# A nanobody against the strands of a DUF3237 protein

A histidine stood out on the binding site of the target, a DUF3237 domain-containing protein from Actinomycetes. It lay on a surface made mostly of strands, where two loops of the binder, a 123-residue nanobody, met it. All structures and outcomes described here were computed with a prediction model, not measured, and real binding may differ.

Target sequence: MGIELLPLGTLTIVIDQHTVVGVTPAGKRIVGEALSCHWVGDRVNARQHGNMSHDWLMVHGDGSVSVDARLLLMTDDGAAITMTYRGKAAKPPAEGGVVFSTPVFETGDERYLWLNGIQAVAKGIREDKILTYEIYQLG

Starting nanobody: QVQLVESGGGVVQPGRSLRLSCAASGFTGIGIWMGWYRQAPGKQRELVASISSDTGRTNYADSVKGRFTISRDNSKNTMYLQMNSLKPEDTAVYYCARLSVTRGPRGEPTFYWGQGTQVTVSS

Numbering runs sequentially along each chain and follows no antibody scheme. Residues are the binder's unless marked as the target's.

At the start, I32 of CDR1 and D54 of CDR2 both contacted that histidine, target H38. R57 formed salt bridges with target D16 and E33, while CDR3 reached from target V40 across to target Y136. Each candidate was built on the current lead, the best design up to that point, and compared with it.

## The CDR2 aspartate and the CDR3 loop

The first candidate was D54G/P105A/R106L. D54 had hydrogen-bonded to target H38 and the backbone of target C37 while resting against target S36 and R47. P105 had grazed target G9 and V40–D42, and R106 had made a salt bridge with target E134 and a hydrogen bond with target Y136. One would expect this variant to bind much more weakly than the current lead. The model could not place it reliably. Glycine cannot supply the aspartate's hydrogen bonds, but any of the replacements could have contributed.

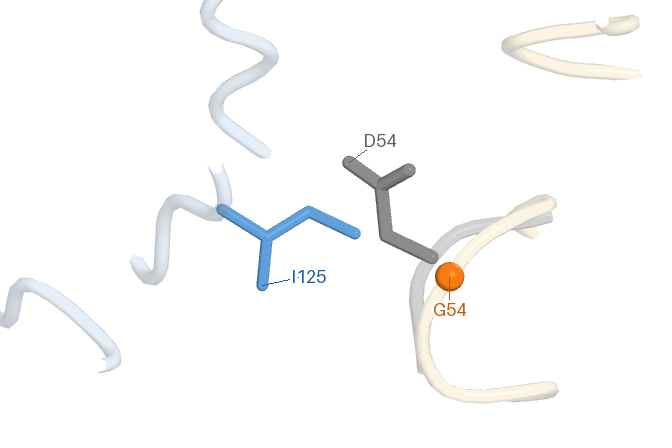
D54G near target I125, with the old binder laid onto the new pose, the old side chain in gray, the new residue in orange and the target in blue. Here and below, any dashes link polar atoms that lie close in one sampled model; the text follows the consensus of the predictions, so the two can differ.

D54S/V101L/P105Y changed the same aspartate and proline along with V101, which had leaned on target T12 and V40. In summary, predicted binding moved sharply downward. No dependable pose emerged. Serine is shorter than aspartate and uncharged, but its effect could not be separated from the added bulk in CDR3.

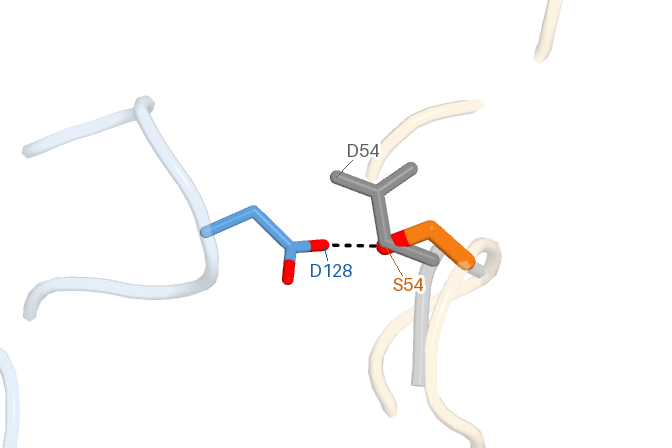
D54S near target D128, with the old binder laid onto the new pose.

D54N/P105K/G107L again replaced that pair, together with G107, which had brushed target T10 and V40. The short version from the model: likely much worse binding. The placement was too uncertain to read. Asparagine keeps the aspartate's size without its charge, though the CDR3 replacements made this no clean test of charge.

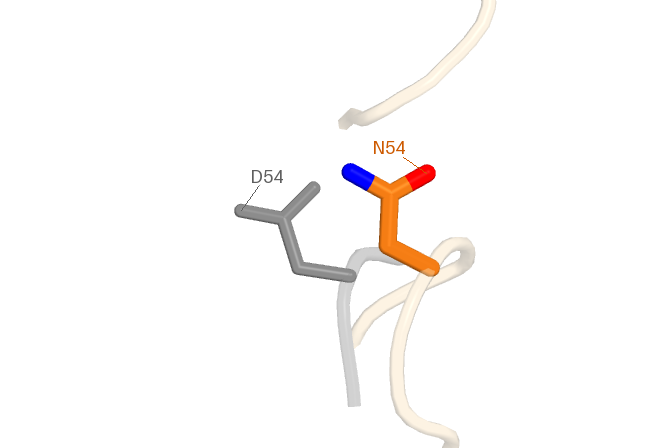
D54N, with the old binder laid onto the new pose and no target residue close enough to draw.

## The CDR3 prolines and their neighbors

P109V replaced only the proline that sat against target T132. The modeled complex suggested that it greatly loosened binding, and no trustworthy contacts could be assigned. Proline restricts the backbone, so the starting CDR3 may have depended on that stiffness.

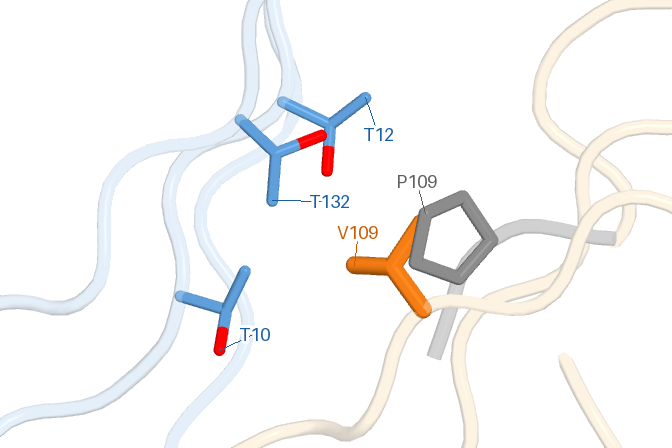
P109V with target T10, T12 and T132.

P105A, also made alone, removed the proline that skimmed target G9 and V40–D42. Set against the current lead, its predicted binding was far inferior. The nanobody found no settled position. With so little contact to lose, a change in loop shape was a plausible cause.

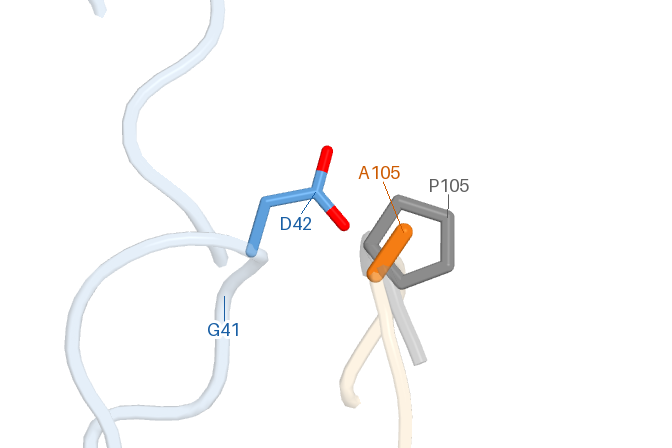
P105A with target G41 and D42.

W33V/P105A/R106L combined that alanine with replacements of W33, which had lain against target V14, and R106, the partner of target E134 and Y136. Carrying these, the binder was predicted to bind far better, and it became the current lead. V33 still met target V14, the A105 backbone hydrogen-bonded to target D42, and L106 nestled against target P7, G9, E134 and Y136. I30 also reached target V40, while I32 left target T12.

Leucine may have suited the nonpolar proline and tyrosine rings well enough to offset the lost salt bridge. Still, no single replacement could take the credit: P105A had fared badly alone, as had P105A/R106L alongside D54G.

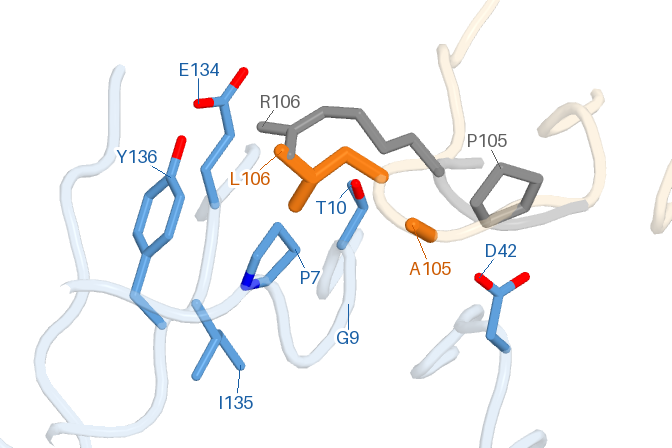
R106L and P105A with target P7, G9, T10, D42, E134 and Y136.

P109V was then tried on this new lead, where the proline still rested on target T132. One would expect the variant to bind about as tightly as the current lead, and it was not kept. V109 lay against target T12 instead, I32 regained that same residue, and V33 lost target V14. The altered CDR3 apparently depended less on this proline than the original had.

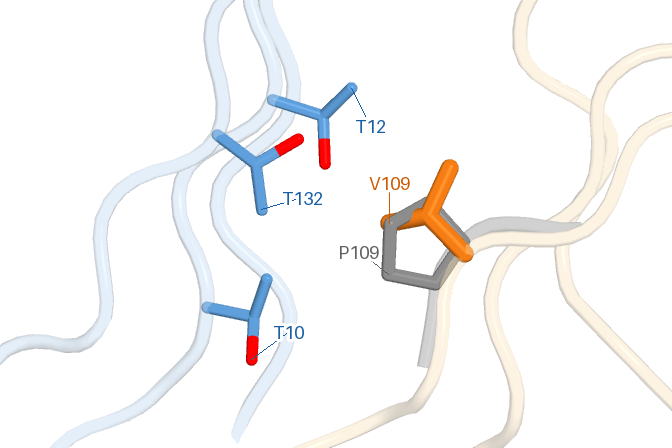
P109V with target T10, T12 and T132.

## The rim of the interface

S53W put a large ring at a CDR2 position that had only grazed target S36 and R47. The direction of predicted binding was steeply downward. No reliable pose was found, perhaps because tryptophan crowded the hydrogen bonds made by S52 and D54 on either side.

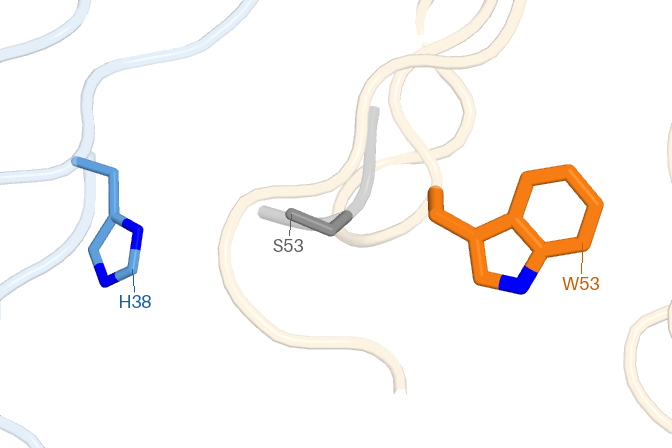
S53W with target H38.

G31L/V33W/S52N altered a glycine that brushed target H38, the valine on target V14, and a serine that lay against target L35 and hydrogen-bonded to its backbone and to target S36. In short, the prediction was much worse binding. The model gave no clear placement, so contacts could not show which replacement was responsible.

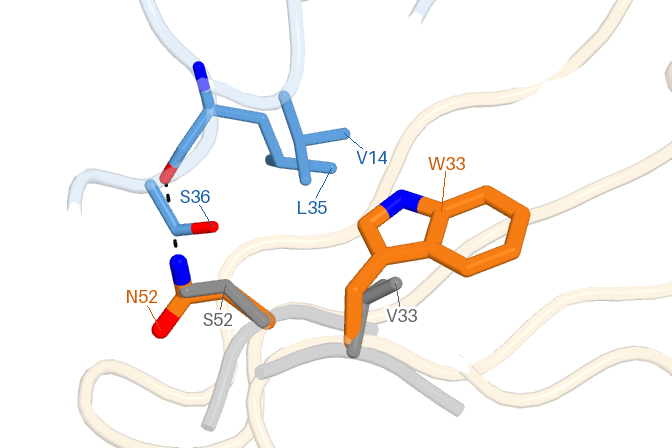
S52N and V33W with target V14, L35 and S36.

S53Q/G104F/G107Y enlarged three small residues. S53 had lightly touched target S36 and R47, G104 had skirted target V40–D42, and the G107 backbone had hydrogen-bonded to target T10. The modeled complex pointed to much looser binding. Q53 remained marginal and F104 found no steady partner, while Y107 lay against target V40 and G41 and hydrogen-bonded to target D42. I32 and P109 gained target T12, but A105 lost its bond to target D42, L106 left target P7, and D54 left target S36. The tyrosine's contacts may have come at the expense of the loop's backbone bonds.

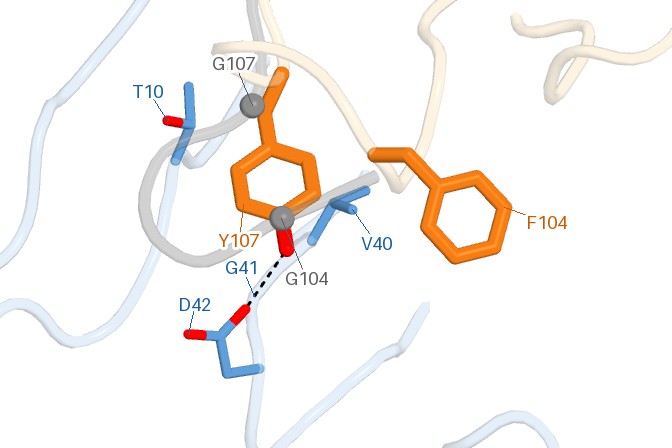
G107Y and G104F with target T10, V40, G41 and D42.

S53G removed the small side chain near target S36 and R47. Against the current lead, its computed binding proved far inferior. The glycine made the same faint contacts, but L106 lost target P7 and G9, and I30 lost target V40. New contacts with target T12 and L35 apparently did not compensate. Serine may have helped shape CDR2, being less flexible than glycine and less bulky than tryptophan or glutamine.

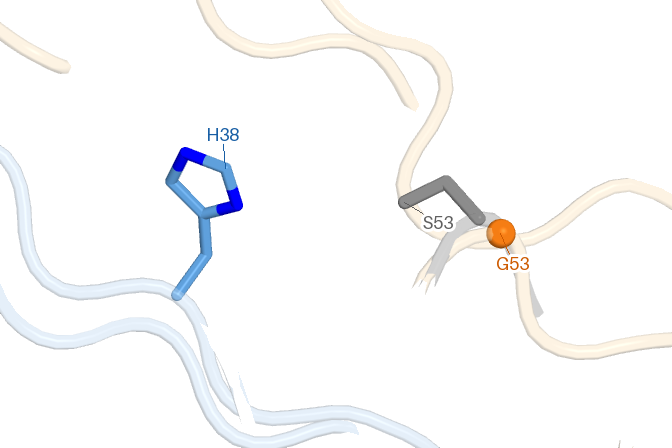
S53G with target H38.

G104A added a methyl group to the CDR3 glycine beside target V40–D42. With it, the binder was expected to bind far worse than the current lead. A104 held no steady contact, although R103 gained a hydrogen bond to the backbone of target G41. Target S36 bonded to D54 in place of S52, D54 no longer pressed against target H38, and I30 lost target V40. The loop may have needed a backbone turn that glycine adopts most easily.

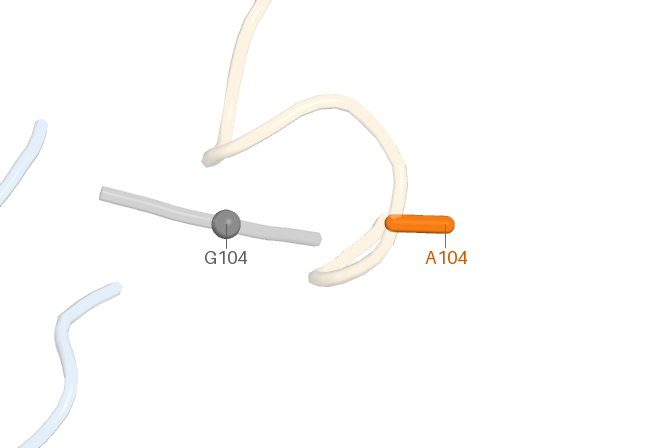
G104A, with the old binder laid onto the new pose and no target residue close enough to draw.

## The target surface from L35 to V40

D54G, now made alone, removed the side chain that lay among target S36, H38 and R47 and hydrogen-bonded to target H38 and the target C37 backbone. One would expect much weaker binding than with the current lead. No credible pose remained. This isolated the aspartate and suggested that its hydrogen bonds anchored CDR2, consistent with every earlier candidate that had replaced it.

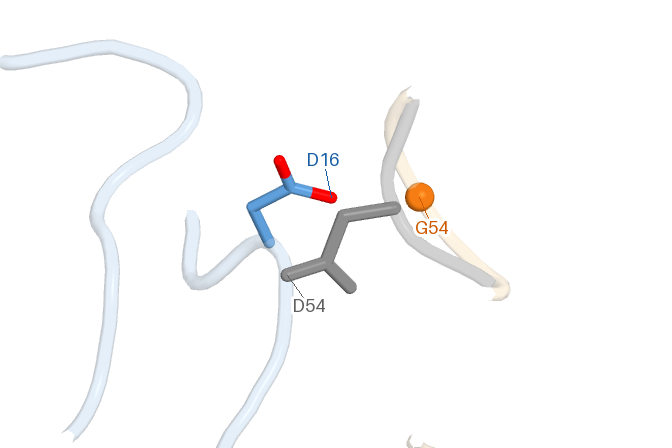
D54G near target D16, with the old binder laid onto the new pose.

I30R placed a charge in CDR1 where isoleucine had rested on target V40. In summary, modeled binding fell sharply. The complex could not be placed with confidence, possibly because a long, charged side chain was a poor partner for the nonpolar valine.

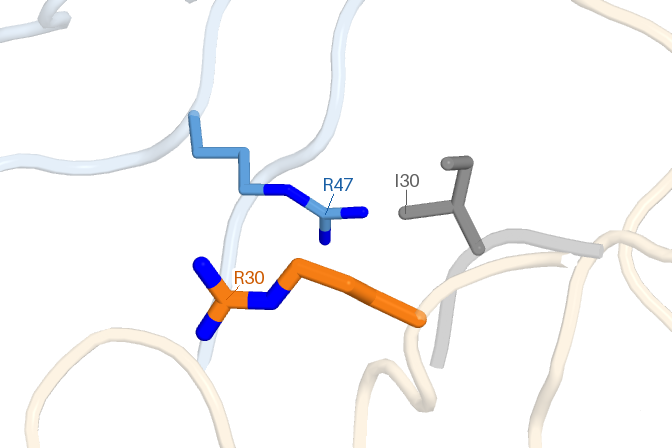
I30R near target R47, with the old binder laid onto the new pose.

V33W/S52D/P109V replaced the valine on target V14, the serine bonded to target L35 and S36, and the proline on target T132. The short version from the model: likely worse binding. W33 reached target V14 and I130, V109 kept target T132, and D52 kept only the bond to target S36. Y37 gained a hydrogen bond to target D128, and R57 gained one to the target L35 backbone. However, I32 lost its backbone bond to target S36, and D54 lost its bond to target C37. A second carboxylate near D54 may have disturbed this network, though S52D was not tested alone.

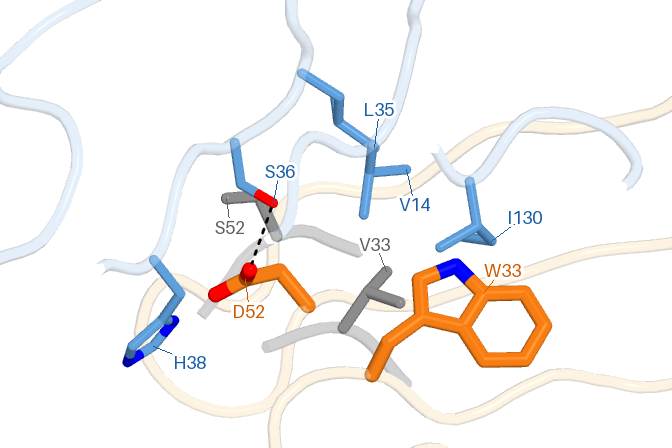
S52D and V33W with target V14, L35, S36, H38 and I130.

S52I/L99Y/G104L changed the same serine, the leucine on target I130 and the glycine beside target V40–D42. The model suggested greatly loosened binding and offered no firm pose. Isoleucine lacks the serine's hydroxyl, and even alanine had been costly at position 104, so several causes were plausible.

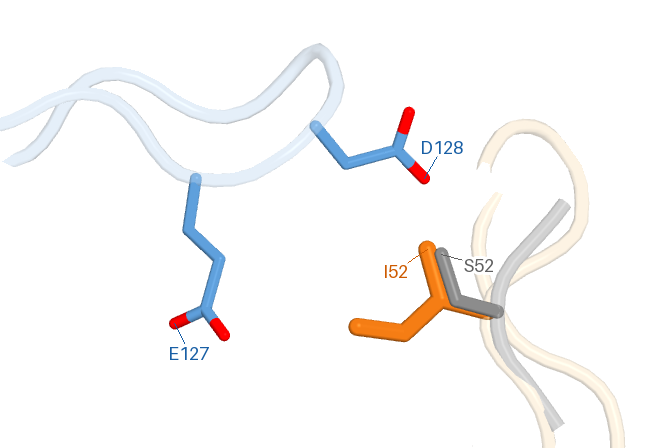
S52I near target E127 and D128, with the old binder laid onto the new pose.

## CDR1 and the tip of CDR3

G31L, this time alone, replaced the glycine that grazed target H38. Set against the current lead, its predicted binding was superior, and it was carried forward. L31 still hardly touched target H38, while D54 traded its contact with target R47 for a hydrogen bond to target Q48. The leucine's own contacts did not explain the gain, which may have come from a steadier CDR1.

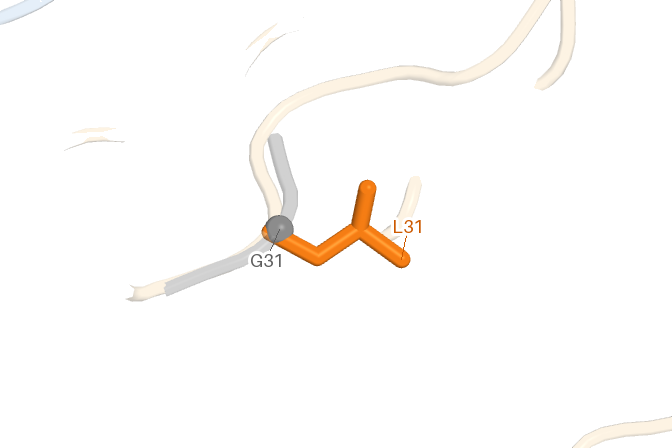
G31L, with no target residue close enough to draw.

A105P/L106G/P109A reworked CDR3. In the current lead, the A105 backbone had hydrogen-bonded to target G9 and D42, L106 had covered target P7, G9, E134 and Y136, and P109 had rested on target T10, T12 and T132. Carrying these replacements, the binder was predicted to bind far worse. No convincing pose resulted. Proline lacks a backbone NH and glycine has no side chain to stand in for leucine, so either could have undone the loop's fit.

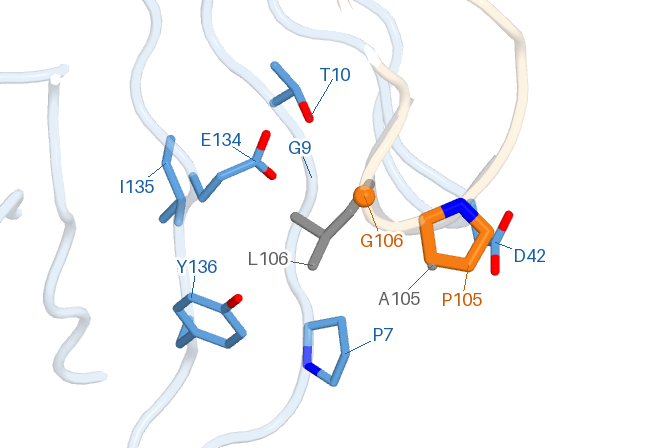
L106G and A105P with target P7, G9, T10, D42, E134 and Y136.

## The whole interface

The best design overall was G31L/W33V/P105A/R106L. It was predicted to bind far better than the starting nanobody, with moderate confidence in the modeled interface.

Final nanobody: QVQLVESGGGVVQPGRSLRLSCAASGFTGILIVMGWYRQAPGKQRELVASISSDTGRTNYADSVKGRFTISRDNSKNTMYLQMNSLKPEDTAVYYCARLSVTRGALGEPTFYWGQGTQVTVSS

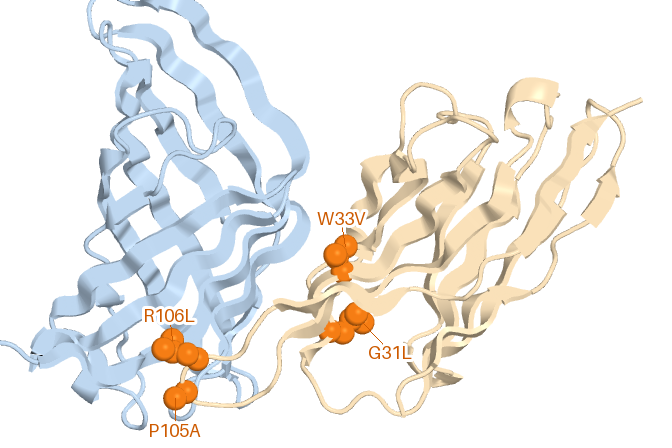
The final complex, with the target in pale blue, the binder in pale orange and the side chains that differ from the start as orange spheres.

The predictions favored short polar side chains in CDR2, where S52, S53 and D54 hydrogen-bonded along target L35–H38. Beside them, R57 paired with target D16 and E33, and N59 bonded to target D16, though neither binder position was varied.

Nonpolar side chains surrounded this polar center: I30 and V101 on target V40, I32 on target H38, V33 on target V14, and L99 and F111 on target I130. Leucine was preferred to glycine at position 31 despite making little contact. In the favored CDR3, L106 lay between target P7 and Y136, and the small A105 and G107 made backbone hydrogen bonds to target G9, T10 and D42. P109 rested on the target's threonines and tolerated valine in one background but not in another.

The predictions argued against removing D54, replacing S53 or G104, or putting arginine at position 30. Changes at S52 and bulky residues at 107 also fared poorly, although only combinations were tested. Because P105A and P109V each behaved differently depending on the rest of the sequence, the predictions favored judging CDR3 replacements in context.